# Minibinder variants against an iron-containing redox enzyme family protein

The target is an iron-containing redox enzyme family protein from Nissabacter sp. SGAir0207.

Target sequence: MAINLWHFPLYERLVTGAITKGEIIGFAIEYYHLVKMSAAIVSSSLSHNVSPAVRKELTKLFIEEYNHDEMMAECLSAVGIPESELLKRNPLPATFSANASLAVYARQHPLSFYSSLFLFETPSHEFNAALLQACKDKGLPEKFYKPILKHSDINEDGDHDLITLNLLKETPAISAEEQHTILVNVCNIIELLHKEDRQIVAHYADSDVPASSLSYSGLEAY

Starting binder sequence: MTRKERIREILKAFKDAGAYSRNTAELIVLLFDFLEGKDLNEDSLKEAKKEANEILKEIEEEE

A model of the two together, with the target as the first chain:
Amino acid sequence: MAINLWHFPLYERLVTGAITKGEIIGFAIEYYHLVKMSAAIVSSSLSHNVSPAVRKELTKLFIEEYNHDEMMAECLSAVGIPESELLKRNPLPATFSANASLAVYARQHPLSFYSSLFLFETPSHEFNAALLQACKDKGLPEKFYKPILKHSDINEDGDHDLITLNLLKETPAISAEEQHTILVNVCNIIELLHKEDRQIVAHYADSDVPASSLSYSGLEAY
Amino acid sequence: MTRKERIREILKAFKDAGAYSRNTAELIVLLFDFLEGKDLNEDSLKEAKKEANEILKEIEEEE
Repeated sequence: MAINLWHFPLYERLVTGAITKGEIIGFAIEYYHLVKMSAAIVSSSLSHNVSPAVRKELTKLFIEEYNHDEMMAECLSAVGIPESELLKRNPLPATFSANASLAVYARQHPLSFYSSLFLFETPSHEFNAALLQACKDKGLPEKFYKPILKHSDINEDGDHDLITLNLLKETPAISAEEQHTILVNVCNIIELLHKEDRQIVAHYADSDVPASSLSYSGLEAY
Repeated sequence: MTRKERIREILKAFKDAGAYSRNTAELIVLLFDFLEGKDLNEDSLKEAKKEANEILKEIEEEE
């Protein structure tokens, strides 16, 4: 299998044709929550005293990412979910935890943040073709999926892998303890993204417009 | 343990947990290159991706 995300349950369901309409919309809802914090997260990484080359790369990333939440809100409006409802929805726990971890790394452990950006590279043409076909098969409107596919089709060069490369190559030598910390932190992000994938499958499977998160009775009292 | 054996152990652990992907393997190899002090450029990134895919192919063939 030559796709970027094989063995992740949601993406396996996409490429095999098993994915549901609710899972596609649910992925878009969770992606909205993920990218809503992108500008703030990247902005915090710019607060460090970094080289001009690193600052240039992070500035490019900020400009590229600052309005992806608006794009996703427009896509979701096309399937009956206005942004006012998105703002009321809670992200799934793994979606929140992945964002919180990225925010902490951007502020406190930049190399872990830079490395984690690699995980968000543009999907392959094969993946995008499967997404297009699944959206058509499920009767999703063009206003929902065309902006998503256009954005992911803009740059096959894997800009996020190049951003990570450029950020890492400007970094001076690090201690063995720091090397271990980066690997642990990146592995934690990978596990959170996989957990998010499982939560999307479990939560959104057969719902046209599901609640974004389960109600926890203790949390509702607050 | 060799570099390749260390990378394989990490990737098999992710595969057994169901958290296994090409991007994961590529990042792990790139990080090993970085941590070993290798020069990082677009050619070395291409080689890291190639190495990752070779290791993934070997792991899949063992199954």

All structures and binding outcomes here are predictions from modeled complexes, not measurements.

## 1. p.Arg22Glu

True or false: p.Arg22Glu would cost the starting binder some of its predicted binding.

Prediction: True, binding is lost. Arg22, in the binder's second helix, rests against target Trp6. With glutamate there, the complex has no reliable pose. Arginine can lie along an aromatic ring and attract it through its positive charge, which a shorter, negative side chain probably cannot match. The starting binder remains the working design, the one each new variant is built on and compared with.

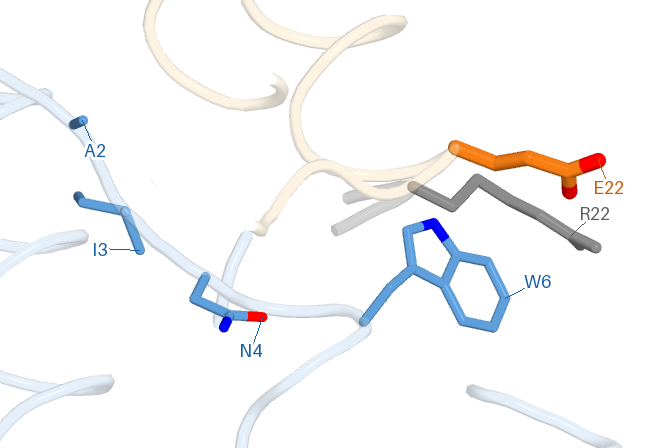
Binder p.Arg22Glu near target Asn4 and Trp6, with the old side chain gray, the new one orange and target residues blue. Only one of the repeated predictions is pictured each time, with dashes for its possible hydrogen bonds; the text follows the consensus of the predictions, so the two can differ.

## 2. p.Leu40Ser

Is the p.Leu40Ser variant expected to hold onto the target as well as before?

Prediction: No, it holds on less well. From the loop between the binder's second and third helices, Leu40 meets target Leu165, Leu168 and Lys169. The serine variant cannot be placed with confidence. A small polar side chain likely leaves this largely greasy patch uncovered, and Leu40 stays.

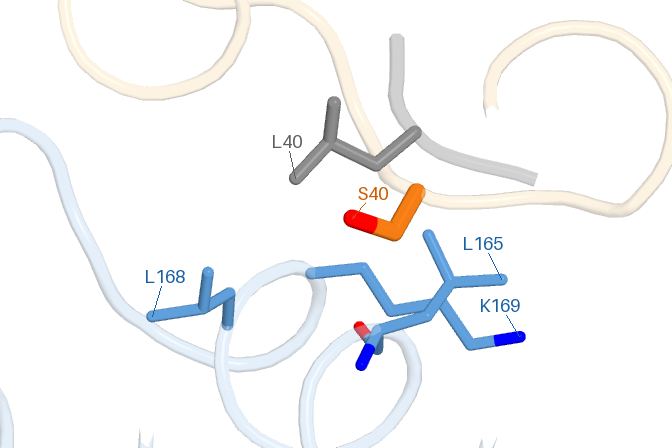
Binder p.Leu40Ser, overlaid on the working design's pose, beside target Leu165, Leu168 and Lys169.

## 3. p.Glu42Val

Could you let me know whether p.Glu42Val is likely to hurt the interaction?

Prediction: No, the interaction probably stays the same. Glu42, in the binder's third helix, leans on target Leu162, and valine does too, suggesting that the contact needs carbon surface more than charge. Elsewhere, binder Arg22 gains a salt bridge to target Glu126, while binder Asn23 and Glu26 move out of contact with target Glu121. The mutation is not kept.

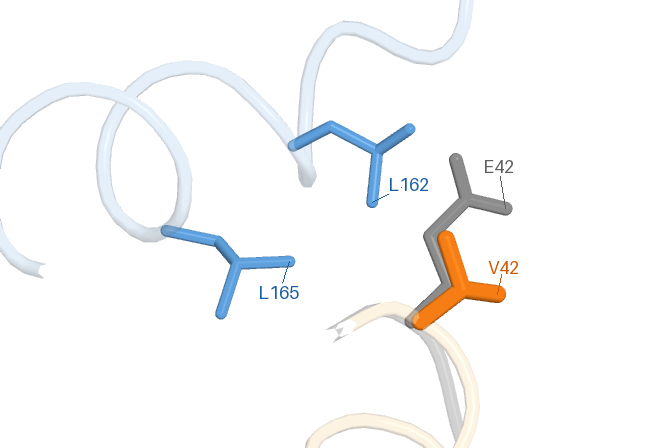
Binder p.Glu42Val beside target Leu162 and Leu165.

## 4. p.Glu60Asn

Is p.Glu60Asn predicted to be better, worse or a tie?

Prediction: A tie. Glu60, near the end of the binder's third helix, only grazes target His7, and asparagine makes no lasting contact. Binder Asn23 also loses its hydrogen bond to target Glu121. Both interactions seem to contribute little, and the working design is unchanged.

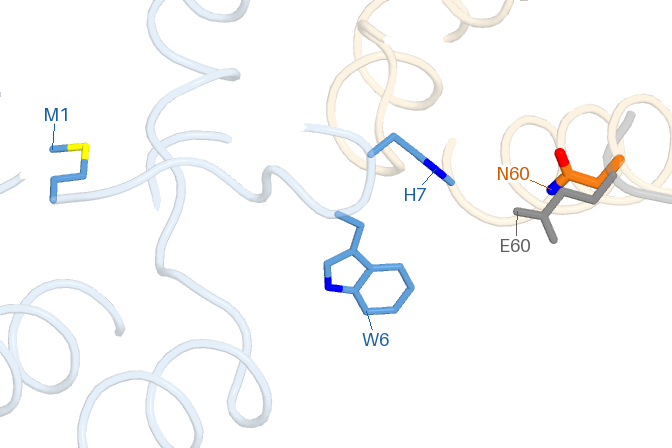
Binder p.Glu60Asn near target Met1, Trp6 and His7.

## 5. p.Phe34Tyr

Tell me if p.Phe34Tyr compromises predicted binding.

Prediction: It doesn't; it strengthens it. Phe34, in the binder's second helix, lies against target Leu168 and Thr171. Tyrosine keeps the Leu168 contact and forms hydrogen bonds to the target backbone at Thr171 and Pro172. The site seems to suit a ring with a polar tip, since a loop can offer backbone groups that a helix would tie up internally. Although the bond between binder Asn23 and target Glu121 is lost, Tyr34 joins the working design.

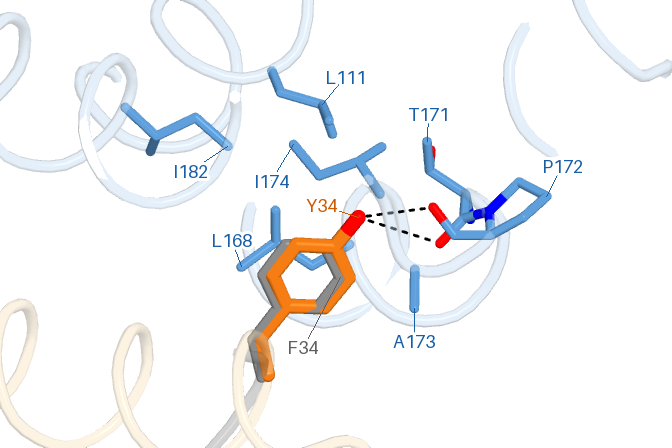
Binder p.Phe34Tyr among target Leu168, Thr171, Pro172 and Ile174.

## 6. p.Arg22Glu

True or false: with Tyr34 in place, p.Arg22Glu would cost the binder some of its predicted binding.

Prediction: True, and the loss is large. Here binder Arg22 only brushes target Asn4, Trp6 and Ser124, yet glutamate again leaves the pose uncertain. Such light contacts hardly explain the drop. One possibility is that a negative charge is unwelcome near the target's Glu121 and Glu126. Arg22 is retained.

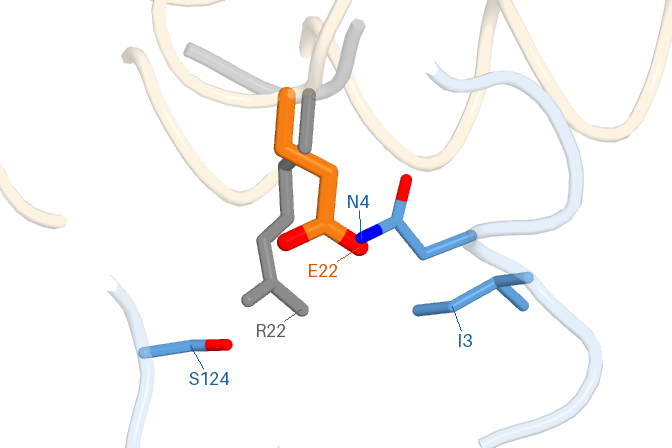
Binder p.Arg22Glu, overlaid on the working design's pose, near target Ile3, Asn4 and Ser124.

## 7. p.Glu42Asn

Does the modeled p.Glu42Asn variant still hold onto the target as well as before?

Prediction: No, its hold is weaker. Where binder Glu42 sits against target Leu162, asparagine only skims Leu162 and Leu165. Nearby, binder Leu45 loses contact with target Asp161. Since valine is tolerated, the missing charge is an unlikely cause; more plausibly, asparagine offers the leucine too little nonpolar surface. Glu42 stays.

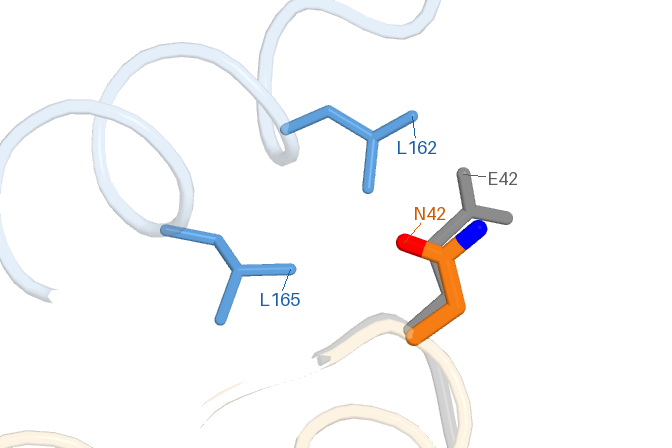
Binder p.Glu42Asn beside target Leu162 and Leu165.

## 8. p.Asn41Pro

Could you say whether p.Asn41Pro is likely to hurt the interaction?

Prediction: Yes, it likely hurts it badly. Asn41, in the loop just before the binder's third helix, has only a glancing contact with target Leu165, yet the proline variant finds no dependable pose. Proline restricts the backbone and lacks an amide hydrogen, so it may distort the loop that positions binder Leu40. The mutation is dropped.

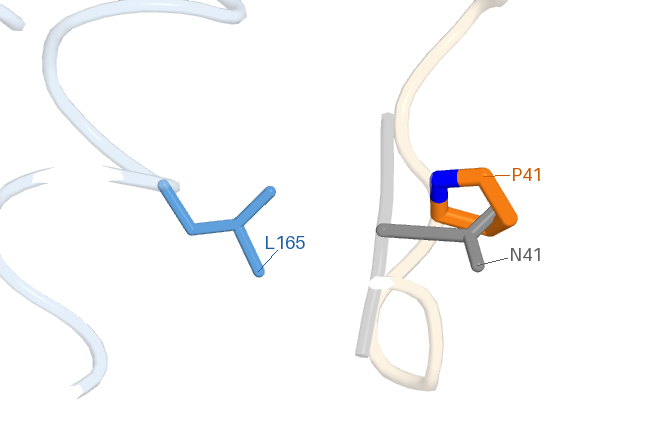
Binder p.Asn41Pro near target Leu165.

## 9. p.Leu31Gln

Which tag fits the predicted binding of p.Leu31Gln: better, worse or tie?

Prediction: Worse, by a wide margin. Leu31, in the binder's second helix, nestles among target Ser115, Ile182, Leu183 and Val186. With glutamine, no convincing arrangement emerges. Burying an amide in this mostly hydrophobic site would probably strip it of water without supplying enough new hydrogen bonds. Leu31 remains.

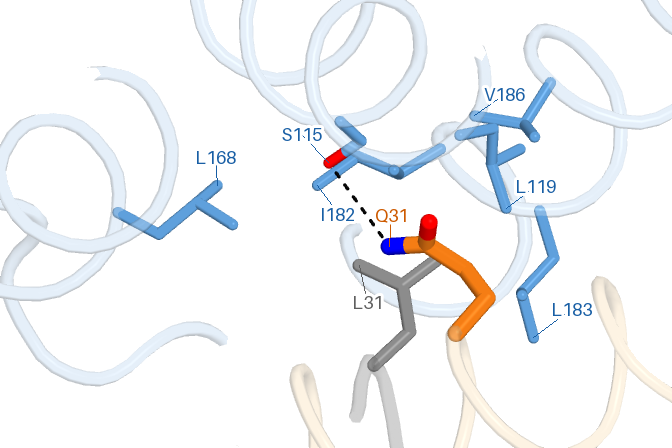
Binder p.Leu31Gln among target Ser115, Ile182, Leu183 and Val186.

## 10. p.Leu40Asp

Tell me if p.Leu40Asp compromises binding in the model.

Prediction: Yes, binding is severely compromised. The binder's loop residue Leu40 now contacts target Leu168 and Lys169, and the aspartate variant has no trustworthy pose. Aspartate could in principle pair with the lysine, but this result and the serine one suggest that the site wants hydrophobic bulk. The working design keeps its leucine.

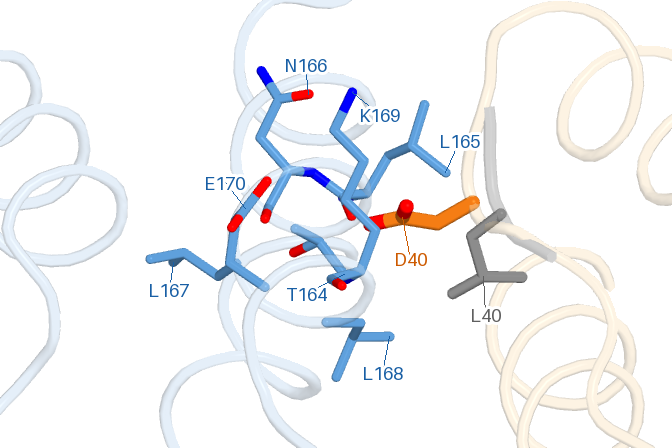
Binder p.Leu40Asp, overlaid on the working design's pose, near target Leu165, Leu168 and Lys169.

## 11. p.Asn41Leu

True or false: p.Asn41Leu would give up some of the predicted binding.

Prediction: True, a great deal is lost. Binder Asn41 hardly reaches target Leu165, and placing a leucine there leaves the complex unresolved. The contacts do not account for this. With both proline and leucine faring badly, asparagine may be shaping the binder's own loop, perhaps by capping the start of the third helix. Asn41 stays.

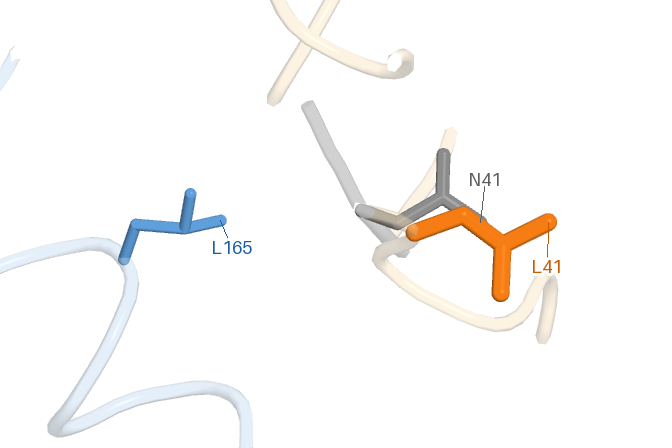
Binder p.Asn41Leu near target Leu165.

## 12. p.Phe32Lys

Should the p.Phe32Lys variant be expected to grip the target as well as before?

Prediction: No, it holds on far less well. Phe32, in the binder's second helix, covers target Leu183, whereas the lysine variant settles into no clear position. Trading a broad ring for a flexible, charged chain probably weakens this hydrophobic contact and may also disturb the binder's own packing. The mutation is set aside.

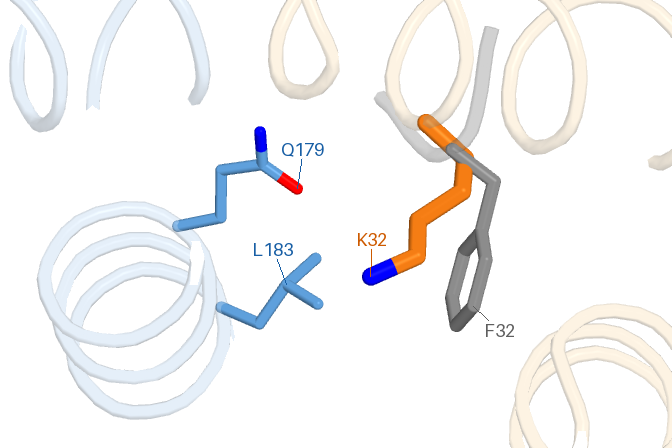
Binder p.Phe32Lys near target Gln179 and Leu183.

## 13. p.Gly18Ala

Would you let me know whether p.Gly18Ala is likely to hurt the interaction?

Prediction: Yes, it likely does great harm. Gly18, in the loop after the binder's first helix, makes a backbone hydrogen bond to target His194. With alanine, the pose becomes doubtful. Glycine can adopt backbone angles that strain other residues, so even a methyl group may upset this turn or crowd the target. Gly18 is kept.

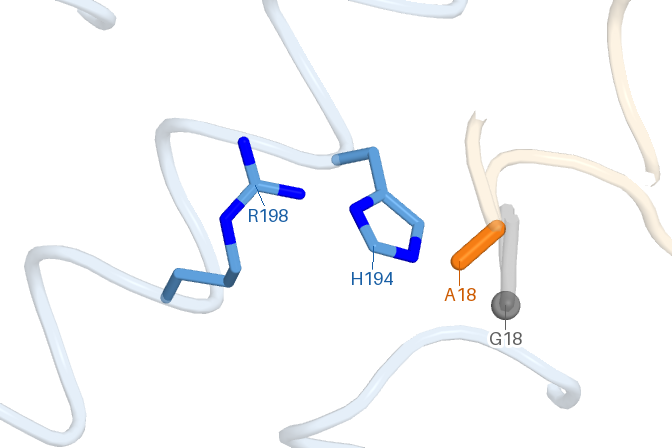
Binder p.Gly18Ala near target His194 and Arg198.

## 14. p.Leu35Phe

How should the modeled p.Leu35Phe variant be tagged: better, worse or tie?

Prediction: Better, by a wide margin. Leu35, toward the end of the binder's second helix, touches target Gln179 and Leu183. Phenylalanine keeps both and also reaches Ile174 and Ile182, apparently filling a hydrophobic hollow that leucine only partly occupies.

Its neighbors adjust: binder Tyr34 gains contact with target Ile174 but loses its hydrogen bond to Thr171. Binder Leu31 also parts from target Leu183, and binder Leu56 from target Trp6. Phe35 is carried forward alongside Tyr34.

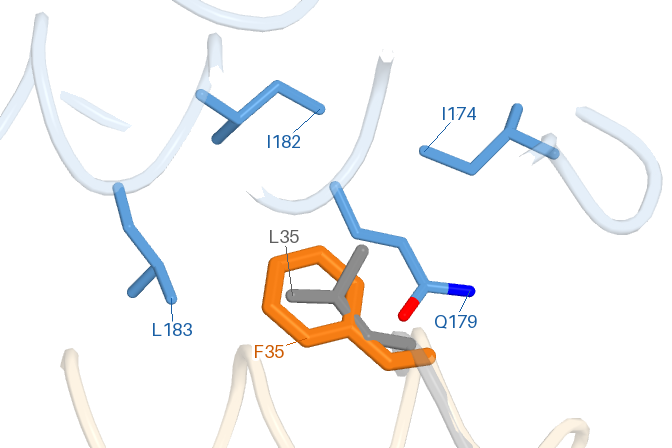
Binder p.Leu35Phe among target Ile174, Gln179, Ile182 and Leu183.

## 15. p.Phe14Leu

Tell me if p.Phe14Leu is expected to compromise binding.

Prediction: No, it improves it. Phe14, in the binder's first helix, sits on target Cys187 and Ile190, and leucine keeps both partners. The changes lie elsewhere. The backbone of binder Gly18 switches its hydrogen bond from target His194 to Arg198, and binder Ala19 gains contact with target Glu191. Binder Leu30 and Leu40 both leave target Leu168, with Leu30 picking up Leu165.

The smaller side chain may let the binder seat more comfortably, though the contacts single out no cause. Leu14 enters the working design.

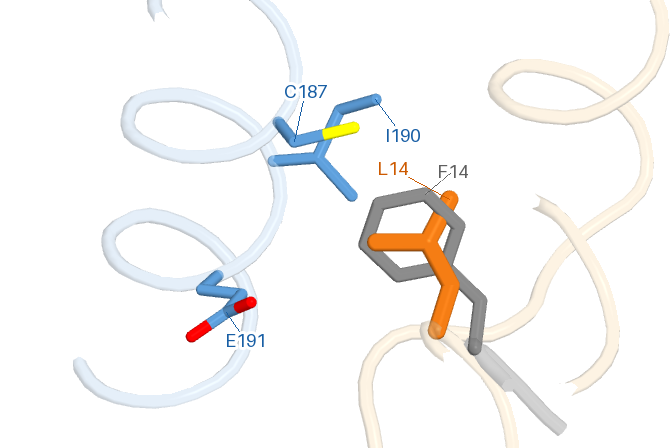
Binder p.Phe14Leu beside target Cys187, Ile190 and Glu191.

## 16. p.Leu27Phe

True or false: p.Leu27Phe would cost the binder some of its predicted binding.

Prediction: True, much of it is lost. Leu27, in the binder's second helix, fits among target Ser115, Phe118, Leu119 and Val186. Phenylalanine keeps these and adds Ile190, but the binder shifts. Binder Asn23 gains contact with target His7, while binder Glu26, Leu30 and Glu42 lose target Phe118, Leu165 and Leu162, respectively. The ring seems too bulky for a site that leucine already fills, so Leu27 stays.

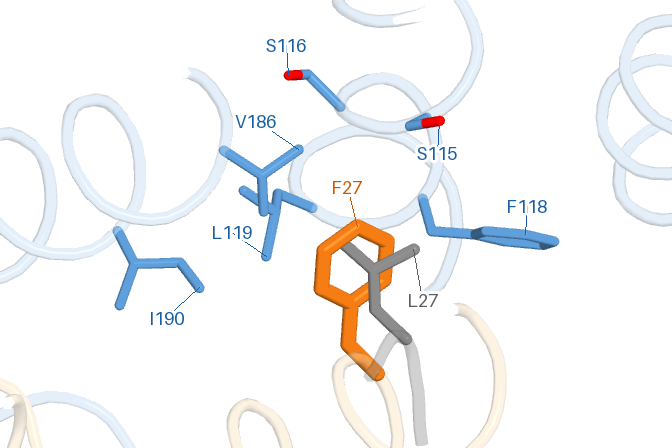
Binder p.Leu27Phe among target Ser115, Phe118, Leu119, Val186 and Ile190.

## The resulting design

The best design overall carries p.Phe14Leu + p.Phe34Tyr + p.Leu35Phe. It is predicted to bind far better than the starting binder, with a confidently modeled interface.

Final binder sequence: MTRKERIREILKALKDAGAYSRNTAELIVLLFDYFEGKDLNEDSLKEAKKEANEILKEIEEEE

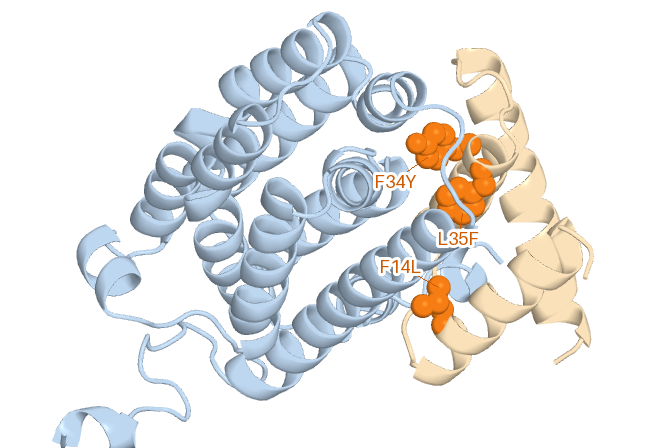
The whole final complex, with the target pale blue, the binder pale orange and the side chains changed from the start as orange spheres.

## What does this target want from a binder?

The predictions favor a hydrophobic face with side chains sized to each site. On the binder's second helix, that means leucine at 27 against target Phe118, Leu119 and Val186, leucine at 31 against Ile182 and Val186, and phenylalanine at 32 over Leu183. Tyrosine at 34 bonds to the target backbone at Thr171, while phenylalanine at 35 fills the space by Ile174 and Ile182. On the first helix, leucine is preferred to phenylalanine at 14, facing target Cys187 and Ile190.

Around this face, the models favor binder Leu40 against target Leu165 and Lys169, and enough carbon surface at 42, from glutamate or valine, to meet target Leu162. Binder Arg22 ends up against target Trp6 and paired with Glu126. Binder Leu30, Leu45 and Lys49 also contribute contacts but are untested, and position 60 appears forgiving.

The predictions argue against polar or charged replacements at binder positions 31, 32 and 40, glutamate at 22, asparagine at 42 and a bulky ring at 27. They also favor leaving the loop residues Gly18 and Asn41 alone, however modest their contacts look.